Interviewer: The target is a cupin type-2 domain-containing protein from unclassified Elusimicrobiota.

Target sequence: MKQSARFGSLAKTAFRTLGTLQVGVLVDGLKGRPISVLRIKMRPRAVHAPLWHARTSEFFTVLEGDQWAKIDGRRRHFKKGDFAFLPPGSVHGFRAGKRGVEVLAVFSPPLDLEHPDIVPQKP

Starting minibinder sequence: SSIEEIKEYLAELASEDDSEEELKEEAYEVLKWAAGNYAGGSVSYYDDDLTEEEVEELKQFFLEQLANR

Modelled complex:
């Protein structure tokens, strides 16, 4: 399958609301692409409940604002420029800072927003 | 990861330009979340949840930071 180059601007991302998240798709996983790339925002103080991915690896970096995370039993604060890599099975949940947070997130294999590889963490 | 990371965050928060009331609200909400108790339910990882004693100690630490700014 032949892949074409893609380019654009973050300033022109269209966002959709999905639960606690606003999601802009920069690179979708259609046509056998090896990754998807999302721009993800959370409203001020919003909480995203813990989850894990069964097959998908995730990389994220903070573009604006800040957030607290619980990752694999450890608490960590992320501000602009900080990043994390989350392999499959890594449990992660977030609380956005008082001005919200925006991250750039890369998923491999791609995260299909219609049938996402998301497993909620049981209490 | 630890209590020290939260103290560092609280010290930075206390120096911000918002009102003391807004800063207290944010600090206390972060501590509730870190204790596994927050608006909309609990988010718990038993190994890392703050105890009630730790929350109270961190609230006092934050109040001292506010008083000294």
């Amino acid at each position: 399958m032949k892949q074409s180059a893609r380019f654009g601007s973050l300033a022109k991302t269209a966002f959709r609301t999905l639960g606690t998240l606003q999601v802009g798709v920069l690179v979708d996983g259609l046509k056998g692409r090896p990754i998807s790339v999302l721009r993800i925002k959370m409203r001020p103080r919003a909480v995203h409940a813990p989850l894990w991915h069964a097959r998908t690896s995730e990389f994220f970096t903070v573009l604006e604002g800040d957030q607290w995370a619980k990752i694999d039993g450890r608490r960590r604060h992320f501000k602009k420029g900080d990043f994390a890599f989350l392999p499959p099975g890594s449990v992660h949940g977030f609380r956005a800072g008082k001005r919200g947070v925006e991250v750039l997130a890369v998923f491999s294999p791609p995260l299909d927003l219609e049938h996402p590889d998301i497993v909620p963490q049981k209490p | 990861s630890s209590i020290e990371e939260i103290k560092e965050y609280l010290a930075e928060l206390a120096s911000e330009d918002d009102s003391e009331e807004e800063l207290k609200e944010e600090a206390y909400e972060v501590l509730k979340w870190a204790a596994g108790n927050y608006a909309g339910g609990s988010v718990s990882y038993y190994d890392d949840d703050l105890t009630e004693e730790e929350v109270e100690e961190l609230k006092q630490f934050f109040l001292e930071q506010l008083a000294n700014r």

Designer: All structures and binding effects here are inferred by computation rather than measured.

Interviewer: What happens on changing the binder's glycine 41 to serine?

Designer: Predicted binding is essentially unchanged. Neither residue makes lasting contact with the target from this loop position, and the starting design remains the baseline.

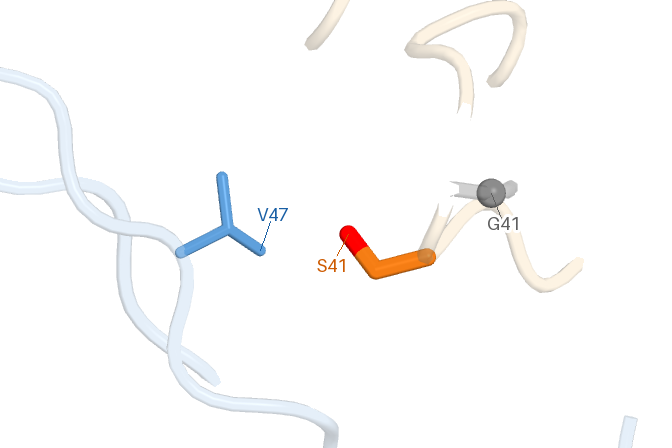
Glycine 41 to serine near target Val47, with the old side chain gray, the new one orange and target residues blue. In every panel, a dashed line is a polar contact in that particular model; the discussion ignores those that don't recur across predictions.

Interviewer: And glutamate 5 to arginine?

Designer: That is expected to hurt badly. In the binder's first helix, Glu5 rests against target Trp68 and Arg76 and hydrogen-bonds to the backbone of His77. The mutant cannot be placed reliably on the target, perhaps because it brings positive charge to an arginine-rich patch.

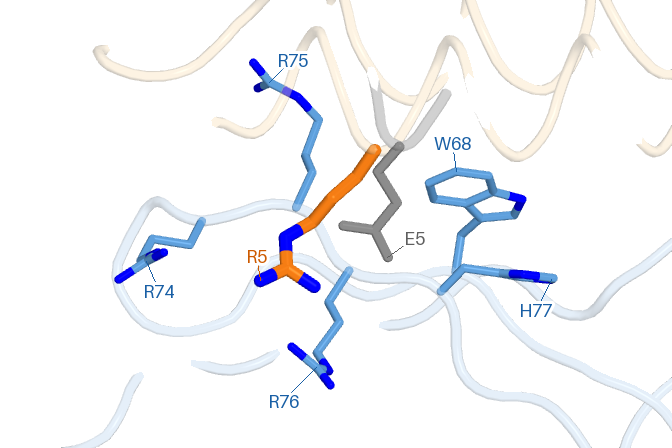
Glutamate 5 to arginine, with target Trp68, Arg76 and His77.

Interviewer: How does alanine 34 to leucine fare?

Designer: It scores far above the baseline and replaces it. Ala34, in the second helix, only grazes target Lys70 and Arg75, whereas leucine packs against Trp68 and Arg75. It probably fills spare room between the tryptophan ring and the arginine's hydrocarbon stem.

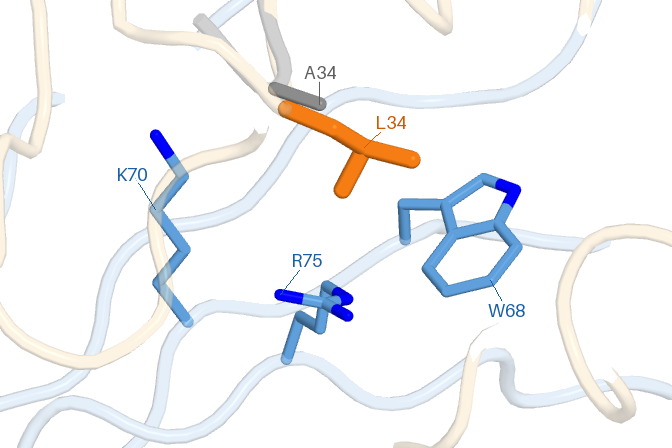
Alanine 34 to leucine, with target Trp68, Lys70 and Arg75.

Interviewer: What about lysine 32 to glutamate together with tryptophan 33 to phenylalanine?

Designer: Predicted binding is improved, and both carry forward. Position 32 has no stable target contact either way. Phe33 gives up tryptophan's contact with target Gly93 and backbone hydrogen bond to Lys70, but still lies against Trp68, Ala69, Lys70, Phe94 and Arg95. Binder Glu29 also gains a salt bridge to Arg95. The smaller ring or the added negative charge could be responsible.

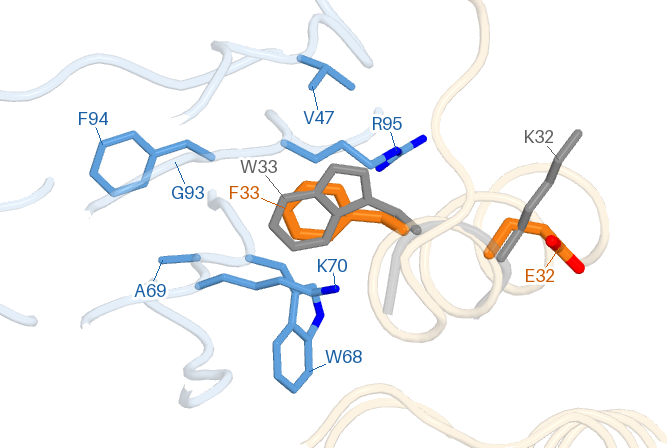
Tryptophan 33 to phenylalanine and lysine 32 to glutamate, with target Trp68, Lys70, Phe94 and Arg95.

Interviewer: Suppose we change leucine 34 to methionine.

Designer: That is predicted to diminish binding sharply. Methionine still touches target Trp68 and Arg75 and even adds a backbone hydrogen bond to Lys70, so the contacts don't explain the drop. Leucine's branched, less flexible shape may simply fit better.

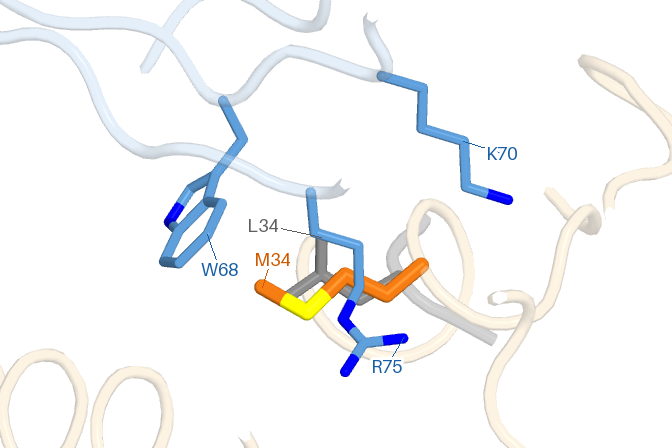
Leucine 34 to methionine, with target Trp68, Lys70 and Arg75.

Interviewer: What comes of isoleucine 3 to tyrosine plus glutamate 26 to arginine?

Designer: The mutant is far inferior by the score, with no dependable binding arrangement. In the baseline, Ile3 just brushes target Arg75, while Glu26, in the second helix, forms salt bridges with Arg45 and Arg95. Charge repulsion at 26 is a plausible cause, though the tyrosine may contribute.

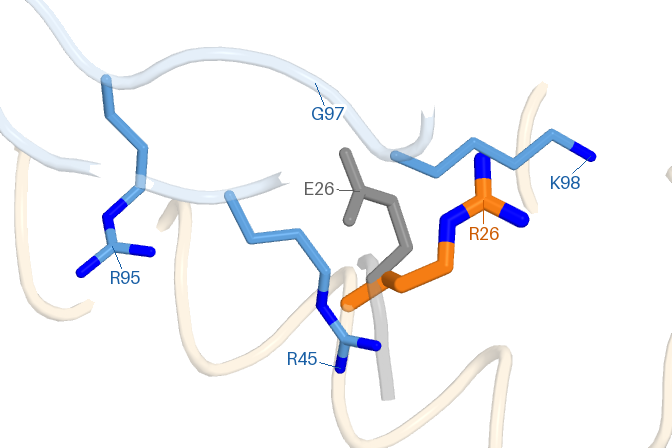
Glutamate 26 to arginine, with target Arg45, Arg95 and Lys98.

Interviewer: And serine 1 to aspartate?

Designer: Predicted binding is reduced. At the binder's tip, Ser1 nestles against target Trp68 and Arg75 and hydrogen-bonds with that arginine. Aspartate keeps none of this, suggesting that a close fit matters more here than complementary charge.

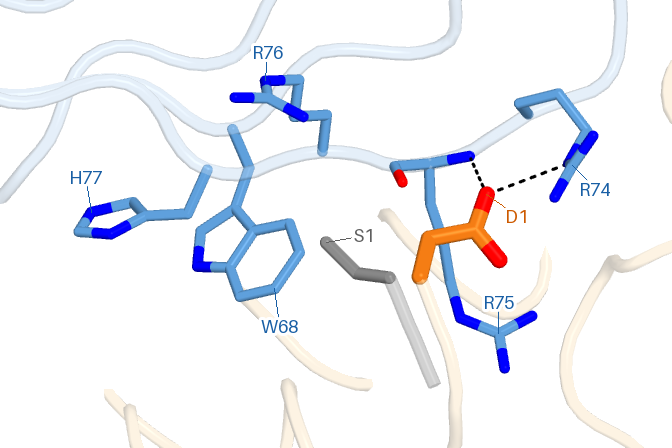
Serine 1 to aspartate, with target Trp68 and Arg75.

Interviewer: What does tyrosine 45 to aspartate do?

Designer: It scores about level with the baseline, so tyrosine stays. The loop residue loses its contact with target Gln121, which apparently contributes little.

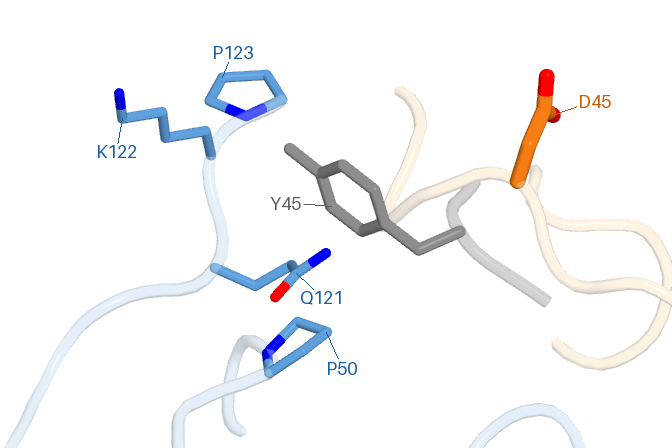
Tyrosine 45 to aspartate, with target Pro50 and Gln121.

Interviewer: How about leucine 13 to tyrosine?

Designer: It is expected to hurt considerably. Both residues reach target Lys98 from the first helix, and tyrosine adds a hydrogen bond to it. Elsewhere some contacts appear, but binder Ser1 leaves target Trp68 and binder Asp48 loses its hydrogen bond to the Arg75 backbone. The bulky ring may shift how the binder sits.

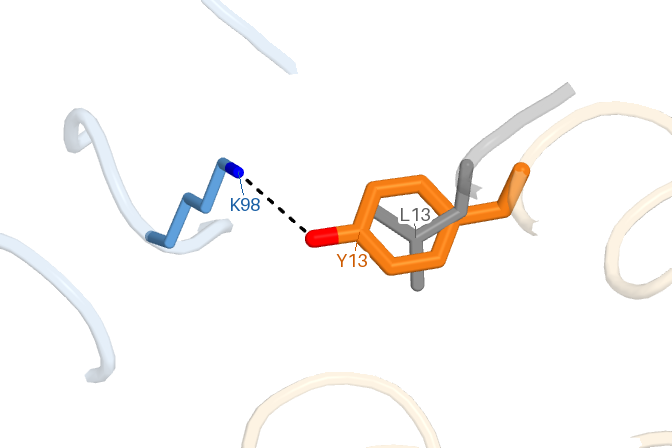
Leucine 13 to tyrosine, with target Lys98.

Interviewer: And alanine 39 to glycine?

Designer: This is predicted to boost binding, and it becomes the baseline. Neither residue holds on to the target, but binder Phe33 gains contact with target Val47 and Gly93. A more flexible loop may let that ring settle in.

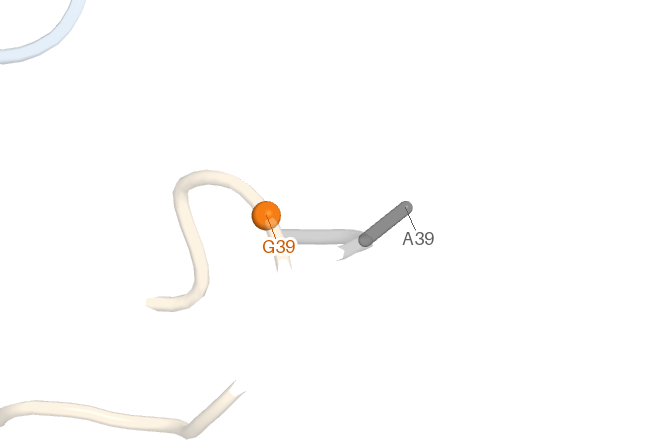
Alanine 39 to glycine, with no target residue close enough to draw.

Interviewer: What about tyrosine 46 to histidine with aspartate 48 to phenylalanine?

Designer: Together they score below the baseline. In this loop, His46 loses tyrosine's contact with target Gly73. Phe48 touches Gly73 instead, but gives up aspartate's packing on Arg74 and its hydrogen bond to the Arg75 backbone. Binder Ser1 also loses several contacts. The blame can't be assigned to either mutation alone.

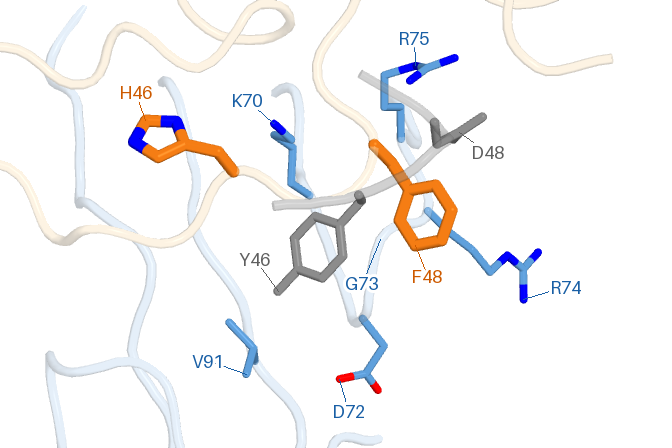
Aspartate 48 to phenylalanine and tyrosine 46 to histidine, with target Gly73, Arg74 and Arg75.

Interviewer: What if we change tyrosine 45 to tryptophan?

Designer: Predicted binding is reduced. Tyr45 has no persistent target contact in this baseline. Tryptophan reaches target Pro50, but binder Phe33 loses Val47 and Gly93, and binder Val30 loses Arg95. The new contact seems to come at the expense of central packing.

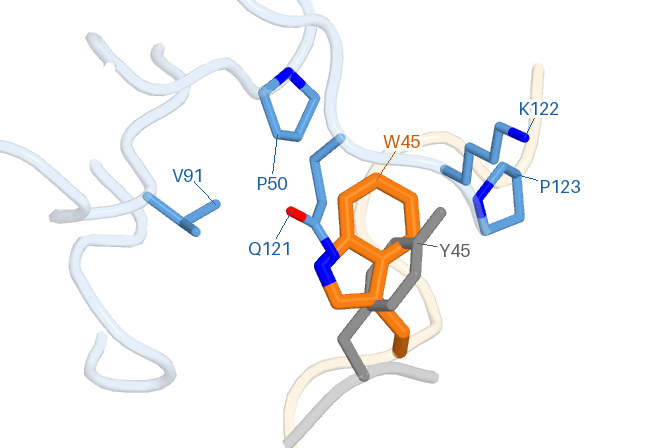
Tyrosine 45 to tryptophan, with target Pro50, Val91 and Gln121.

Interviewer: And leucine 13 to phenylalanine alongside glutamate 16 to glutamine?

Designer: That pair scores far below the baseline. Phe13 still leans on target Lys98, but neutral Gln16, in the following loop, cannot keep glutamate's salt bridge to that lysine. Either mutation could be costly, especially given the result with tyrosine at 13.

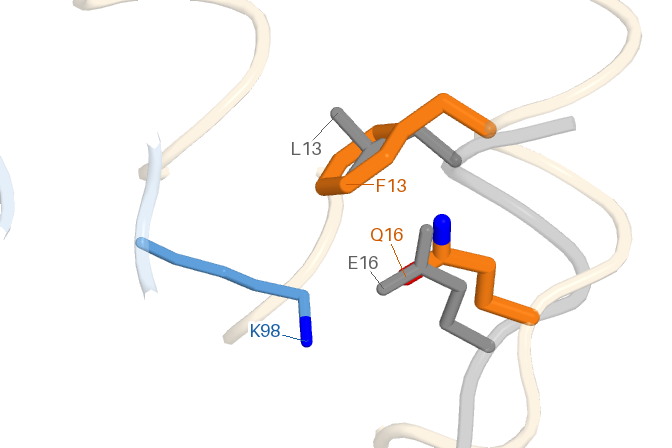
Leucine 13 to phenylalanine and glutamate 16 to glutamine, with target Lys98.

Interviewer: How does glutamate 26 to isoleucine fare?

Designer: It is predicted to diminish binding greatly. Isoleucine packs against target Arg45 and Lys98, but loses the salt bridge to Arg95 and the hydrogen bond to the Lys98 backbone. Hydrophobic contact appears a poor substitute for an acid among these positive charges.

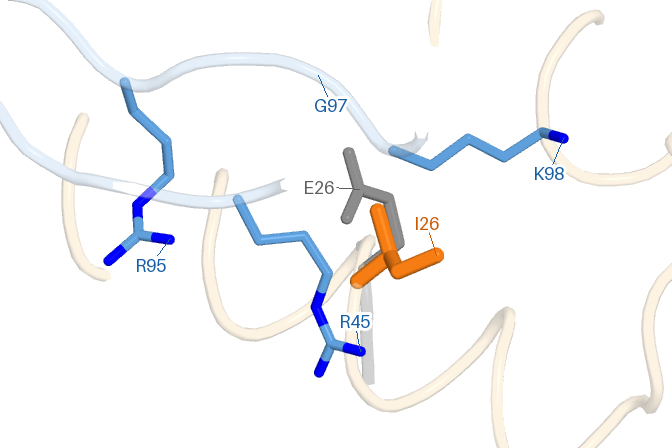
Glutamate 26 to isoleucine, with target Arg45, Arg95 and Lys98.

Interviewer: What about leucine 34 to methionine combined with tyrosine 45 to serine?

Designer: The combination is much inferior by the score. Met34 keeps contact with target Trp68 and Arg75, and position 45 engages the target neither before nor after, while binder Phe33 loses target Val47. Methionine is the likelier cause, since it is also predicted to hurt alone.

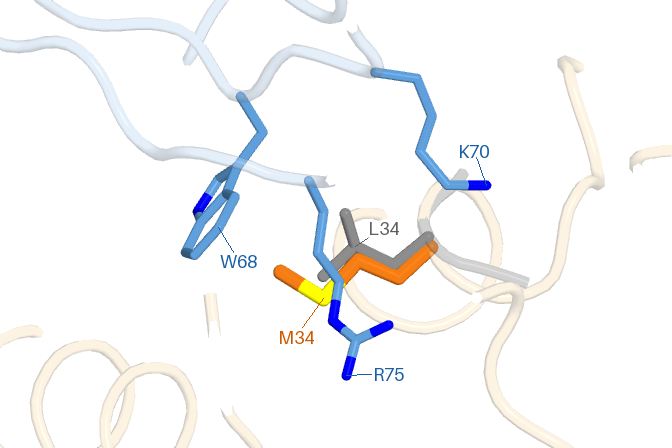
Leucine 34 to methionine, with target Trp68, Lys70 and Arg75.

Interviewer: And glutamate 26 to aspartate?

Designer: That is expected to help, and it becomes the baseline. The shorter acid gives up target Lys98 but keeps the Arg95 salt bridge, adds a backbone hydrogen bond to Arg95 and packs against Arg45. Binder Tyr38 and Tyr46 also gain hydrogen bonds to target Lys70 and Gln121, respectively. Keeping the charge on a shorter side chain may allow a closer fit.

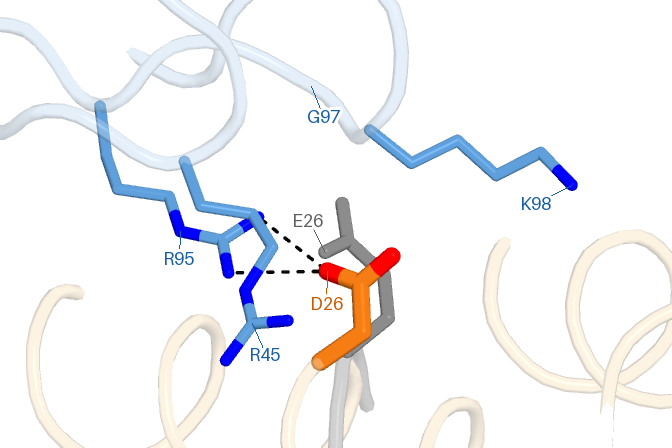
Glutamate 26 to aspartate, with target Arg45, Arg95 and Lys98.

Interviewer: What does aspartate 48 to glutamine do?

Designer: Predicted binding is greatly reduced. Asp48 lies against target Arg74 and Arg75, holding the latter through hydrogen bonds and a salt bridge. With the longer, neutral glutamine, no reliable complex emerges, which suggests this loop needs the short acid.

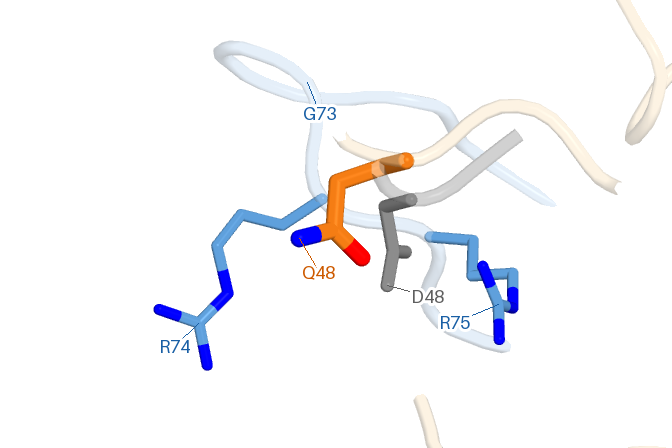
Aspartate 48 to glutamine, with target Gly73, Arg74 and Arg75.

Interviewer: Which design comes out best overall?

Designer: The one carrying glutamate 26 to aspartate, lysine 32 to glutamate, tryptophan 33 to phenylalanine, alanine 34 to leucine and alanine 39 to glycine. It scores far above the start, and its interface is predicted with confidence.

Final sequence: SSIEEIKEYLAELASEDDSEEELKEDAYEVLEFLAGNYGGGSVSYYDDDLTEEEVEELKQFFLEQLANR

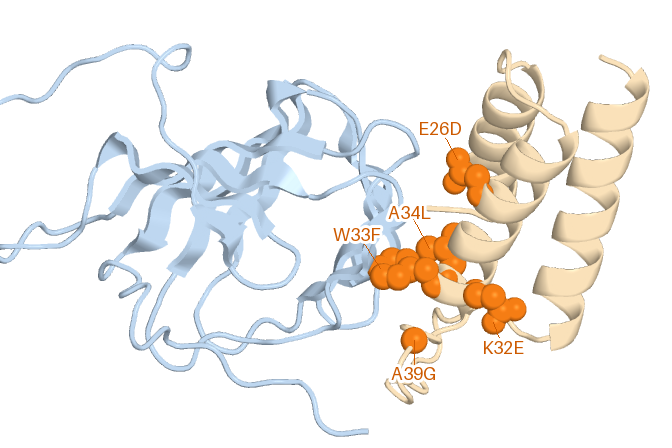
The whole final complex, with the target pale blue, the binder pale orange and side chains that differ from the start as orange spheres.

Interviewer: So what does this target want from a binder?

Designer: The predictions favor a hydrophobic center bordered by acids. Binder Ile6, Tyr9, Val30, Phe33 and Leu34 cover target Trp68. Phe33 also spreads across Val47, Lys70, Phe94 and Arg95, and at 34 leucine is preferred to alanine or methionine.

Around that center, binder Glu25, Asp26 and Glu29 meet target Arg45 and Arg95, with aspartate the best residue tried at 26. Binder Glu16 and Asp18 pair with target Lys98, Asp48 with Arg75, and Asp49 with Lys70. Serine is favored over aspartate at the binder's tip, and glycine over alanine at 39.

The predictions argue against arginine at 5, removing the acid at 26 or 48, aromatic rings at 13 and tryptophan at 45. An added contact offers little if it disturbs the central packing or the charge pairs around it.